A tryptophan on one helix of the target, with a leucine beside it and two phenylalanines nearby, marks the site on this MarR-family DNA-binding transcriptional regulator from Streptomyces. The binder is a 94-residue minibinder that faces the site with its second helix and several strands. All structures and binding outcomes described here are computational estimates, and none has been measured.

Target sequence: MPSPADPEAFSLAYHLLHLSYLVIADLESHIHRPRGWTLPGFRLMFKLWLLGPTQPARLAEISAMSRSSVTNAVNTLERDGLVERRRLPDDGRAIAIGLTAAGAEAVQEAFAEQSRREQQWFTTLDAEERATLTDLIIRVLTARPEDAA

Starting binder: QVLRDVAKLPADSTIAVHLSGNKLKVHMIKIGKRAELTFTSEKDANEMLEAIHGVAYKTAVEKGINISVIIIDEKGHRRLMSLSPSGPSARDLN

The two are predicted to dock like this:
Amino acid sequence: MPSPADPEAFSLAYHLLHLSYLVIADLESHIHRPRGWTLPGFRLMFKLWLLGPTQPARLAEISAMSRSSVTNAVNTLERDGLVERRRLPDDGRAIAIGLTAAGAEAVQEAFAEQSRREQQWFTTLDAEERATLTDLIIRVLTARPEDAA
Amino acid sequence: QVLRDVAKLPADSTIAVHLSGNKLKVHMIKIGKRAELTFTSEKDANEMLEAIHGVAYKTAVEKGINISVIIIDEKGHRRLMSLSPSGPSARDLN
Repeated sequence: MPSPADPEAFSLAYHLLHLSYLVIADLESHIHRPRGWTLPGFRLMFKLWLLGPTQPARLAEISAMSRSSVTNAVNTLERDGLVERRRLPDDGRAIAIGLTAAGAEAVQEAFAEQSRREQQWFTTLDAEERATLTDLIIRVLTARPEDAA
Repeated sequence: QVLRDVAKLPADSTIAVHLSGNKLKVHMIKIGKRAELTFTSEKDANEMLEAIHGVAYKTAVEKGINISVIIIDEKGHRRLMSLSPSGPSARDLN
């Protein structure tokens, strides 16, 4: 392998990506997978929890998913009793996807547990170090190229 | 700058977020700050909304304070997110 043009940037990117992977894997193995969820399924449930009942076309748009991918994810979640089709309050003919009571409780519990595990990951840093790291990451995110995903 | 401002919010703050397509209008009511954000896509606007919620919740937990986020869509539907050290909750207001 050739040497990187900027070894410090390579090292920063490598370790940041490695940490991100490990945190995500931890959350998936301890929170999502024991609940039977995929990452796309959890993300759709979180959007529904945040926004309330949402039409399938809208879910596809805000998640940049195909309509068929949304349909497949919704079908799985509905089969598991976590979402349901509902009529919108101001448009009795329009159908939206909403969390069931069980789905809403599950998302809230999972989000709270996720927050606890995220805090545990960073306890080796003190409060000033965590604030500094957060600020540095936000600075990079804010300056990112327009065509970044 | 919005996320940095959210991280510094005082107790019992309310953040009103109007979500319209690829645009967010954010009003941090107690401190009187407003921002208008336009994104290249609806997905990006929604990711920023998720980030605002996440930072507000972490701020609430870290400082031991309550923060409210009200999300208002194009049709005027309102959803209240109550963020406290004991956990988040949500309900429809209309």

That hydrophobic patch consists of target Trp49, Leu50, Phe46 and Phe111, with target Lys47, Arg58 and Ile62 to one side. Each design is built on and compared with the baseline, the best binder up to that point, initially the starting sequence.

All told, the Glu50→Arg design is predicted to bind far more weakly. In the baseline, binder Glu50 on the second helix lies against target Phe46 and Leu50 and forms a salt bridge with target Lys47. With arginine, the binder has no reliable placement, probably because a positive charge now faces the lysine in place of its partner.

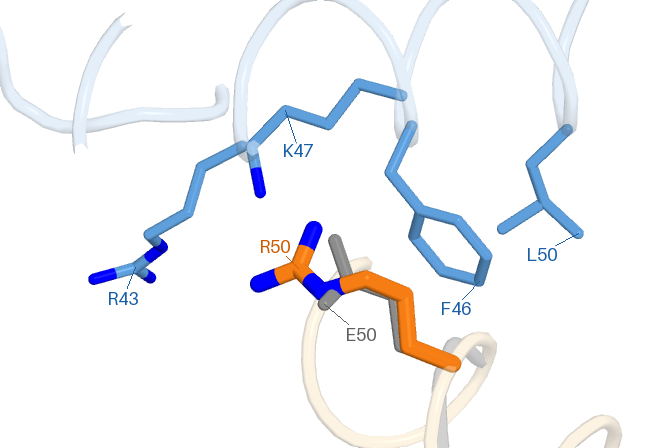
Binder Glu50→Arg overlaid on the baseline pose, with the old side chain gray, the new one orange, and target Arg43, Phe46, Lys47 and Leu50 blue. Dashes in these pictures mark polar contacts in a single prediction; the text follows the consensus of the predictions, so the two can differ.

Within the binder, His53→Gly + Arg79→His sharply decreases predicted affinity. Binder His53, on the second helix, touches target Phe46, Trp49, Leu50 and Phe111. Binder Arg79, on the fifth strand, hydrogen-bonds to the backbone of target Trp49 and Leu50 and rests against Leu51 and Gly52. The altered complex cannot be modelled with confidence. Glycine offers the patch no side chain and histidine lacks arginine's reach, so either replacement could be responsible.

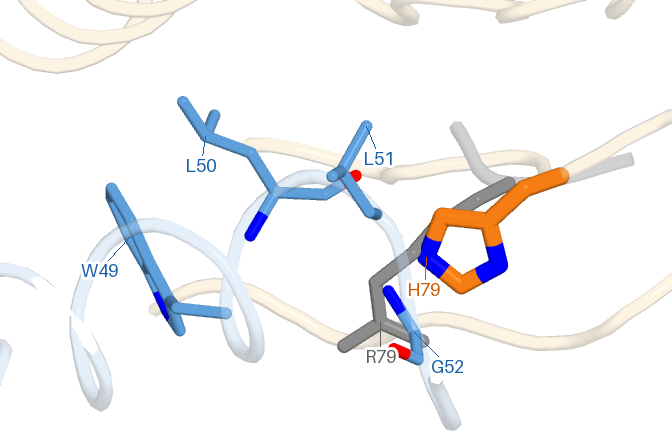
Binder Arg79→His beside target Trp49, Leu50, Leu51 and Gly52.

Given Met81→Arg, binding is expected to be greatly diminished. Binder Met81, also on the fifth strand, covers target Trp49 and Leu50, and no convincing complex emerges once it is replaced. The likely cost is a charged group pressed against two hydrophobic side chains.

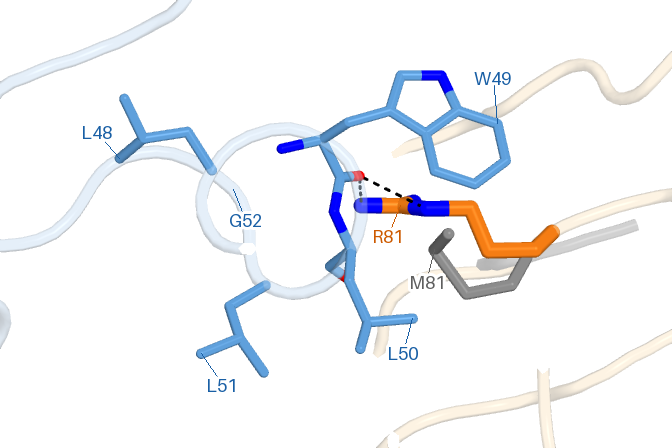
Binder Met81→Arg with the target stretch from Leu48 to Gly52.

Applied to this binder, Leu49→Phe is predicted to be highly detrimental. Binder Leu49 reaches from the second helix to target Leu50, whereas the phenylalanine design has no dependable pose. Both side chains are hydrophobic, which suggests that the size or shape of the ring is the problem.

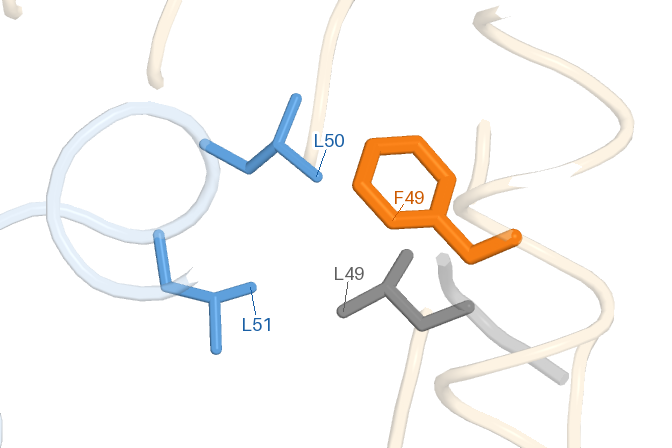
Binder Leu49→Phe near target Leu50 and Leu51.

Versus the baseline, the Glu50→Asn design is modelled as much the weaker binder. Its position on the target becomes uncertain. Asparagine is shorter than glutamate and cannot form the salt bridge with target Lys47. Since a neutral and a positive residue both fare badly, the acidic side chain itself seems to matter.

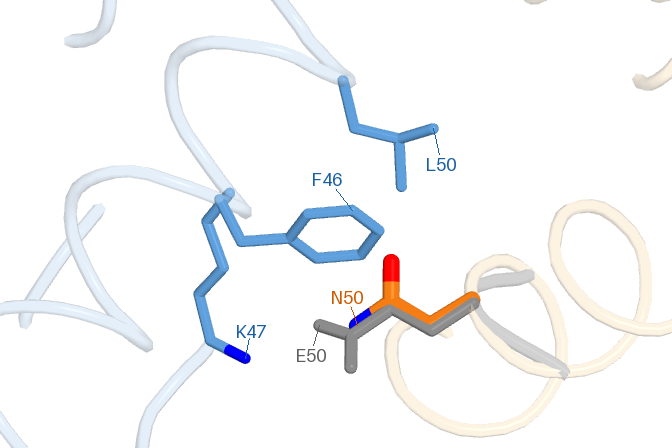
Binder Glu50→Asn overlaid on the baseline pose, with target Phe46, Lys47 and Leu50.

The Gly21→Trp + Leu49→Trp design is, all told, computed to bind far more weakly. Binder Gly21 sits in a loop with no consistent target contact, while binder Leu49 meets target Leu50. No trustworthy arrangement is found for the pair. The result agrees with a poor fit for large rings at binder position 49, although losing the loop glycine could also strain the fold.

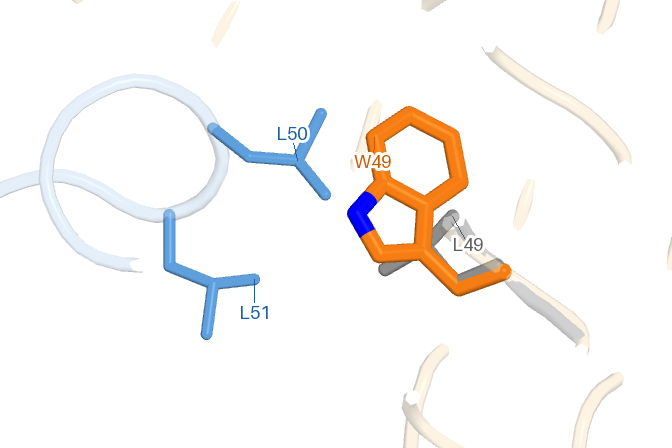
Binder Leu49→Trp superposed on the baseline pose, next to target Leu50 and Leu51.

Within the binder, the Lys43→Ile replacement decreases predicted affinity. Binder Lys43, early in the second helix, lies along target Ile62, Ser63 and Ala64, but isoleucine makes no lasting contact. Binder Glu42 also loses its salt bridge with target Arg58, along with a like-charge approach to target Glu61. New contacts, from binder Gly21, Ala45 and Asn46 to target Arg58, Ile62 and Arg43 respectively, do not make up the difference. A long, flexible side chain apparently follows this surface better than a branched one.

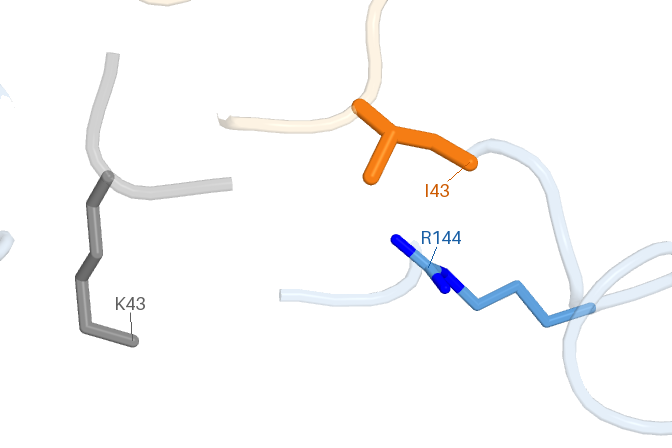
Binder Lys43→Ile with target Arg144, the baseline binder overlaid on the new pose.

Given Val61→Pro, expected binding falls steeply. Binder Val61 only grazes target Gln119, so its contacts do not explain why the design has no clear pose. It belongs to the second helix, however, and proline, which cannot donate a backbone hydrogen bond, may distort that helix.

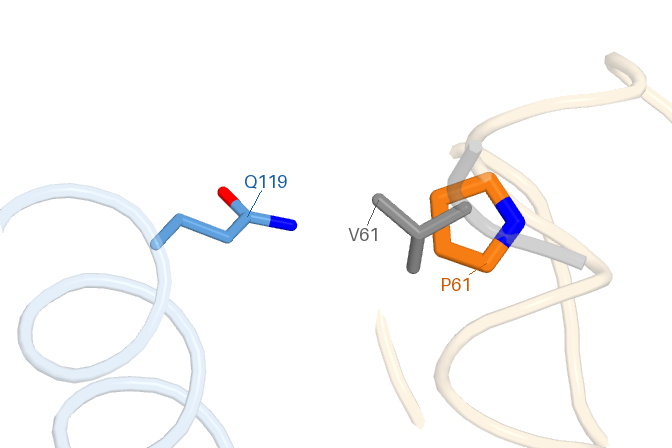
Binder Val61→Pro overlaid on the baseline pose, near target Gln119.

Applied alone, Arg79→Asn is predicted to be very harmful to binding. The binder no longer settles convincingly on the target. Asparagine can donate hydrogen bonds, but it is probably too short to reach the backbone of target Trp49 and Leu50 while covering Leu51 and Gly52 as arginine does. The starting sequence is still the baseline.

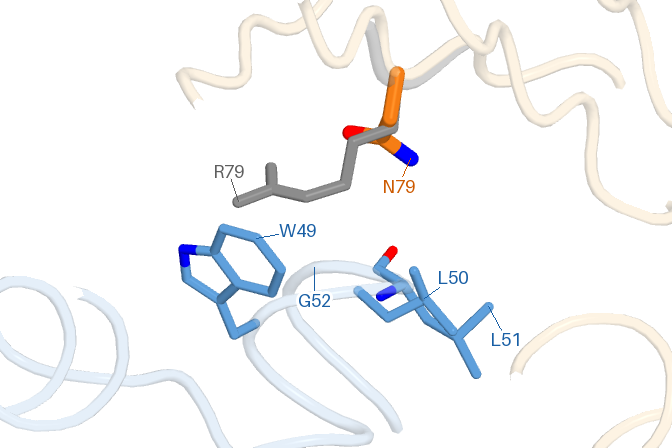
Binder Arg79→Asn superposed on the baseline pose, with target Trp49, Leu50, Leu51 and Gly52.

Versus the baseline, the Asn46→Val design is predicted to be by far the stronger binder. Binder position 46, on the second helix, touches target Ile62 both before and after. Valine presents a nonpolar surface to that isoleucine, plausibly a better match than an amide that must shed water. Elsewhere, binder Pro88 gains contact with target Gln108, binder Glu47 loses its salt bridge with target Arg43, and binder Leu49 comes away from target Leu50. Val46 is carried forward in the new baseline.

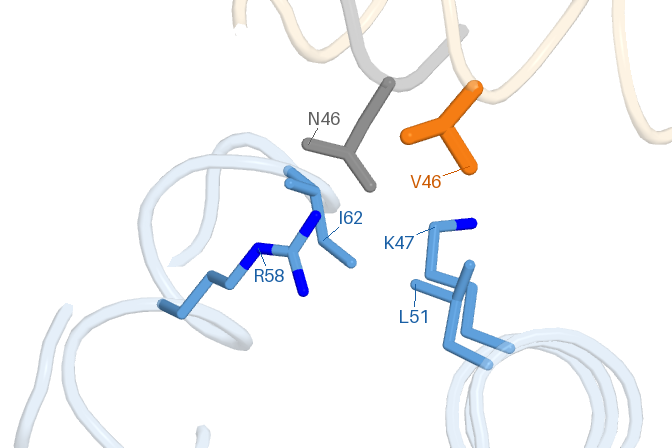
Binder Asn46→Val among target Lys47, Leu51, Arg58 and Ile62.

Taken together, Thr40→Arg + His53→Val gives a design computed to bind more strongly. Binder Thr40, in a loop, has no regular partner, whereas arginine hydrogen-bonds to the backbone of target Arg144 and Pro145 and lies against Arg144 despite their like charges. Binder His53 touches target Phe46, Leu50 and Phe111 in this baseline, and valine trades Phe46 for Trp49. Binder Leu49 regains target Leu50 as binder Glu50 leaves it, and binder Arg4 and Ala90 pick up target Ala131 and Gln108 respectively. The gain could come from the added hydrogen bonds, a less polar residue on the patch, or both. Both replacements join the baseline.

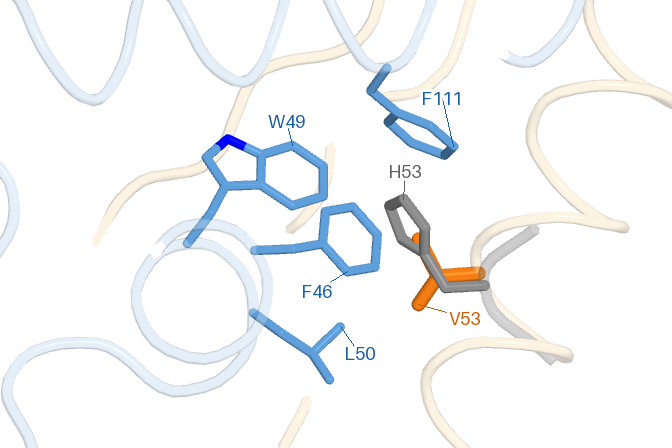
Binder His53→Val facing target Phe46, Trp49, Leu50 and Phe111.

Within the binder, Ser89→Val leaves predicted affinity about the same. Serine and valine alike merely brush target Trp49 and Gln108 from the sixth strand, so the extra hydrophobic surface presumably has little to cover. The baseline keeps serine.

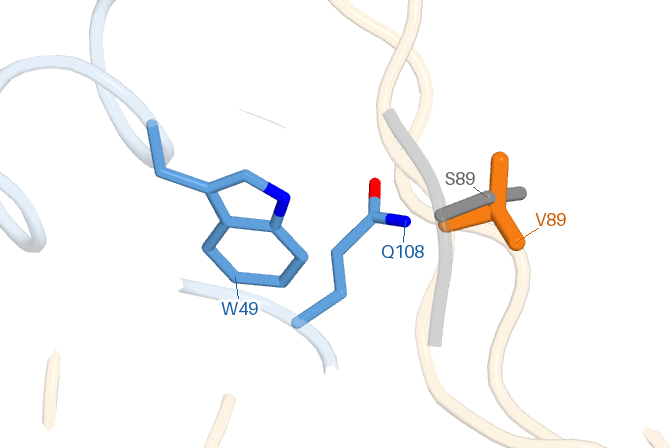
Binder Ser89→Val near target Trp49 and Gln108.

Given Lys58→Gly, binding is expected to improve. Binder Lys58, on the second helix, rests against target Ser115 and forms a salt bridge with target Glu118, while glycine scarcely reaches Ser115. The contacts do not explain the gain, particularly as glycine usually destabilizes a helix, but this salt bridge appears dispensable. Gly58 enters the baseline.

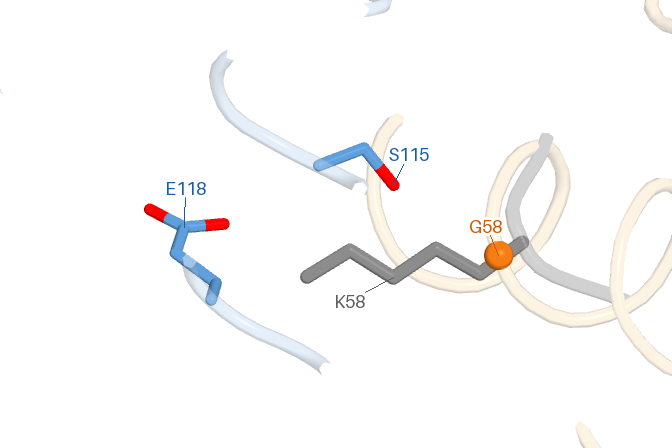
Binder Lys58→Gly with target Ser115 and Glu118.

Applied to this binder, Val26→Ile + Met81→Val is predicted to be roughly neutral. Binder position 26, on the second strand, has no sustained target contact in either form. Binder Val81 keeps methionine's contact with target Trp49 but gives up target Leu50, which binder Glu50 now touches again. The backbone hydrogen bond from binder Ala90 to target Gln108 is lost. A smaller nonpolar residue seems tolerable at position 81, at least alongside Ile26. Neither replacement is kept.

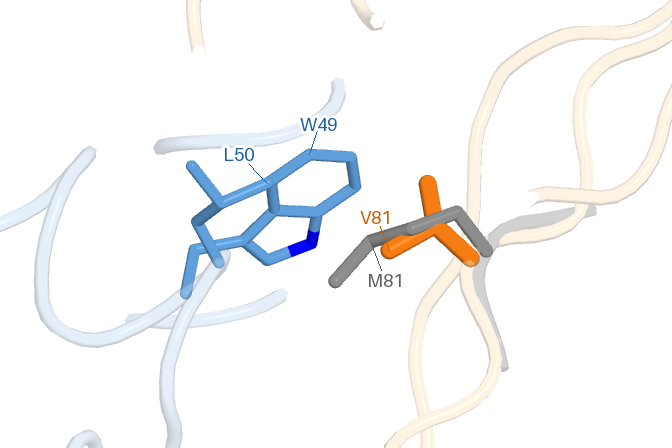
Binder Met81→Val beside target Trp49 and Leu50.

Versus the baseline, the Leu49→Trp + Arg79→Phe design is modelled as a far weaker binder. The new tryptophan still meets target Leu50, but binder Ile71 loses that leucine as binder Glu50 gains it. Binder Phe79 lies on target Gly52 and Pro53, giving up arginine's contact with target Leu51 and its hydrogen bond to the target Trp49 backbone. Crowding and the missing donor are both plausible causes, and this design cannot separate them. The baseline stands.

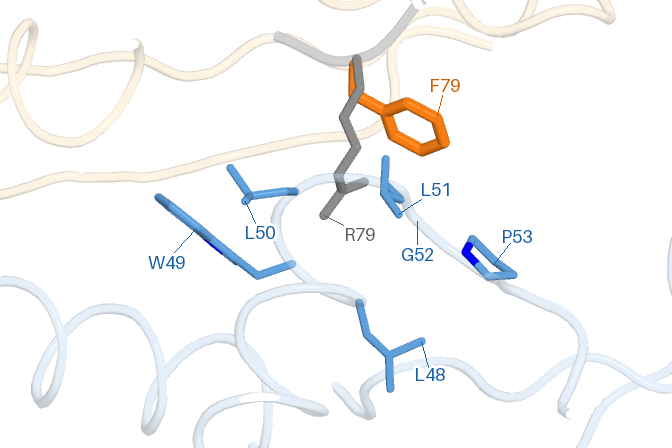
Binder Arg79→Phe with the target stretch from Leu48 to Pro53.

All told, the Gly58→Gln + Pro88→Thr design is predicted to bind about as well as the baseline. Binder Gln58 adds a hydrogen bond to the backbone of target Ser115. On the sixth strand, binder Thr88 keeps proline's contacts with target Trp49 and Phe111 and makes a backbone hydrogen bond to target Gln108, while binder Ala90 loses its own. Binder Glu47 also recovers its salt bridge with target Arg43. These polar contacts may do little more than replace interactions with water, and neither replacement is carried forward.

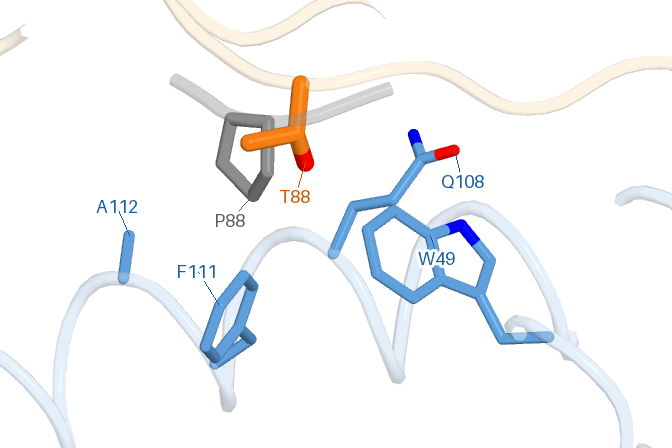
Binder Pro88→Thr among target Trp49, Gln108, Phe111 and Ala112.

The best design overall carries Thr40→Arg + Asn46→Val + His53→Val + Lys58→Gly. It has a confidently modelled interface and is predicted to bind far more strongly than the start.

Final binder: QVLRDVAKLPADSTIAVHLSGNKLKVHMIKIGKRAELTFRSEKDAVEMLEAIVGVAYGTAVEKGINISVIIIDEKGHRRLMSLSPSGPSARDLN

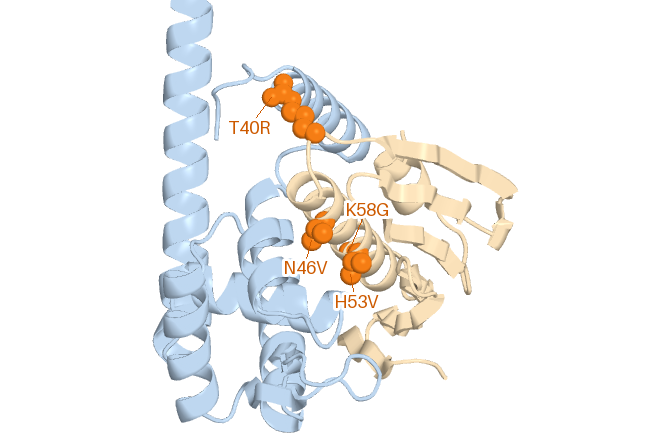
The whole final complex, with the target pale blue, the binder pale orange and the side chains that differ from the start as orange spheres.

The predictions favor a binder that covers target Trp49, Leu50 and Phe111 with mostly nonpolar side chains, here binder Leu49, Val53, Tyr57, Ile71, Met81 and Pro88. They also favor a small hydrophobic residue at binder position 46 against target Ile62, the clearest gain from a single replacement. Around this core they prefer three charged binder residues: Glu50 to pair with target Lys47, Arg79 to reach the backbone at target Trp49, and Lys43 to lie along target Ile62 to Ala64. Binder Arg40 extends the interface to target Arg144, though its benefit is seen only together with Val53.

Binder position 58 does better without lysine, position 89 accepts serine or valine, and positions 81 and 88 show some latitude in paired replacements. In the binder, the predictions argue against aromatic bulk at 49, a positive charge at 81, proline within the second helix, and giving up the acid at 50 or the long side chains at 43 and 79.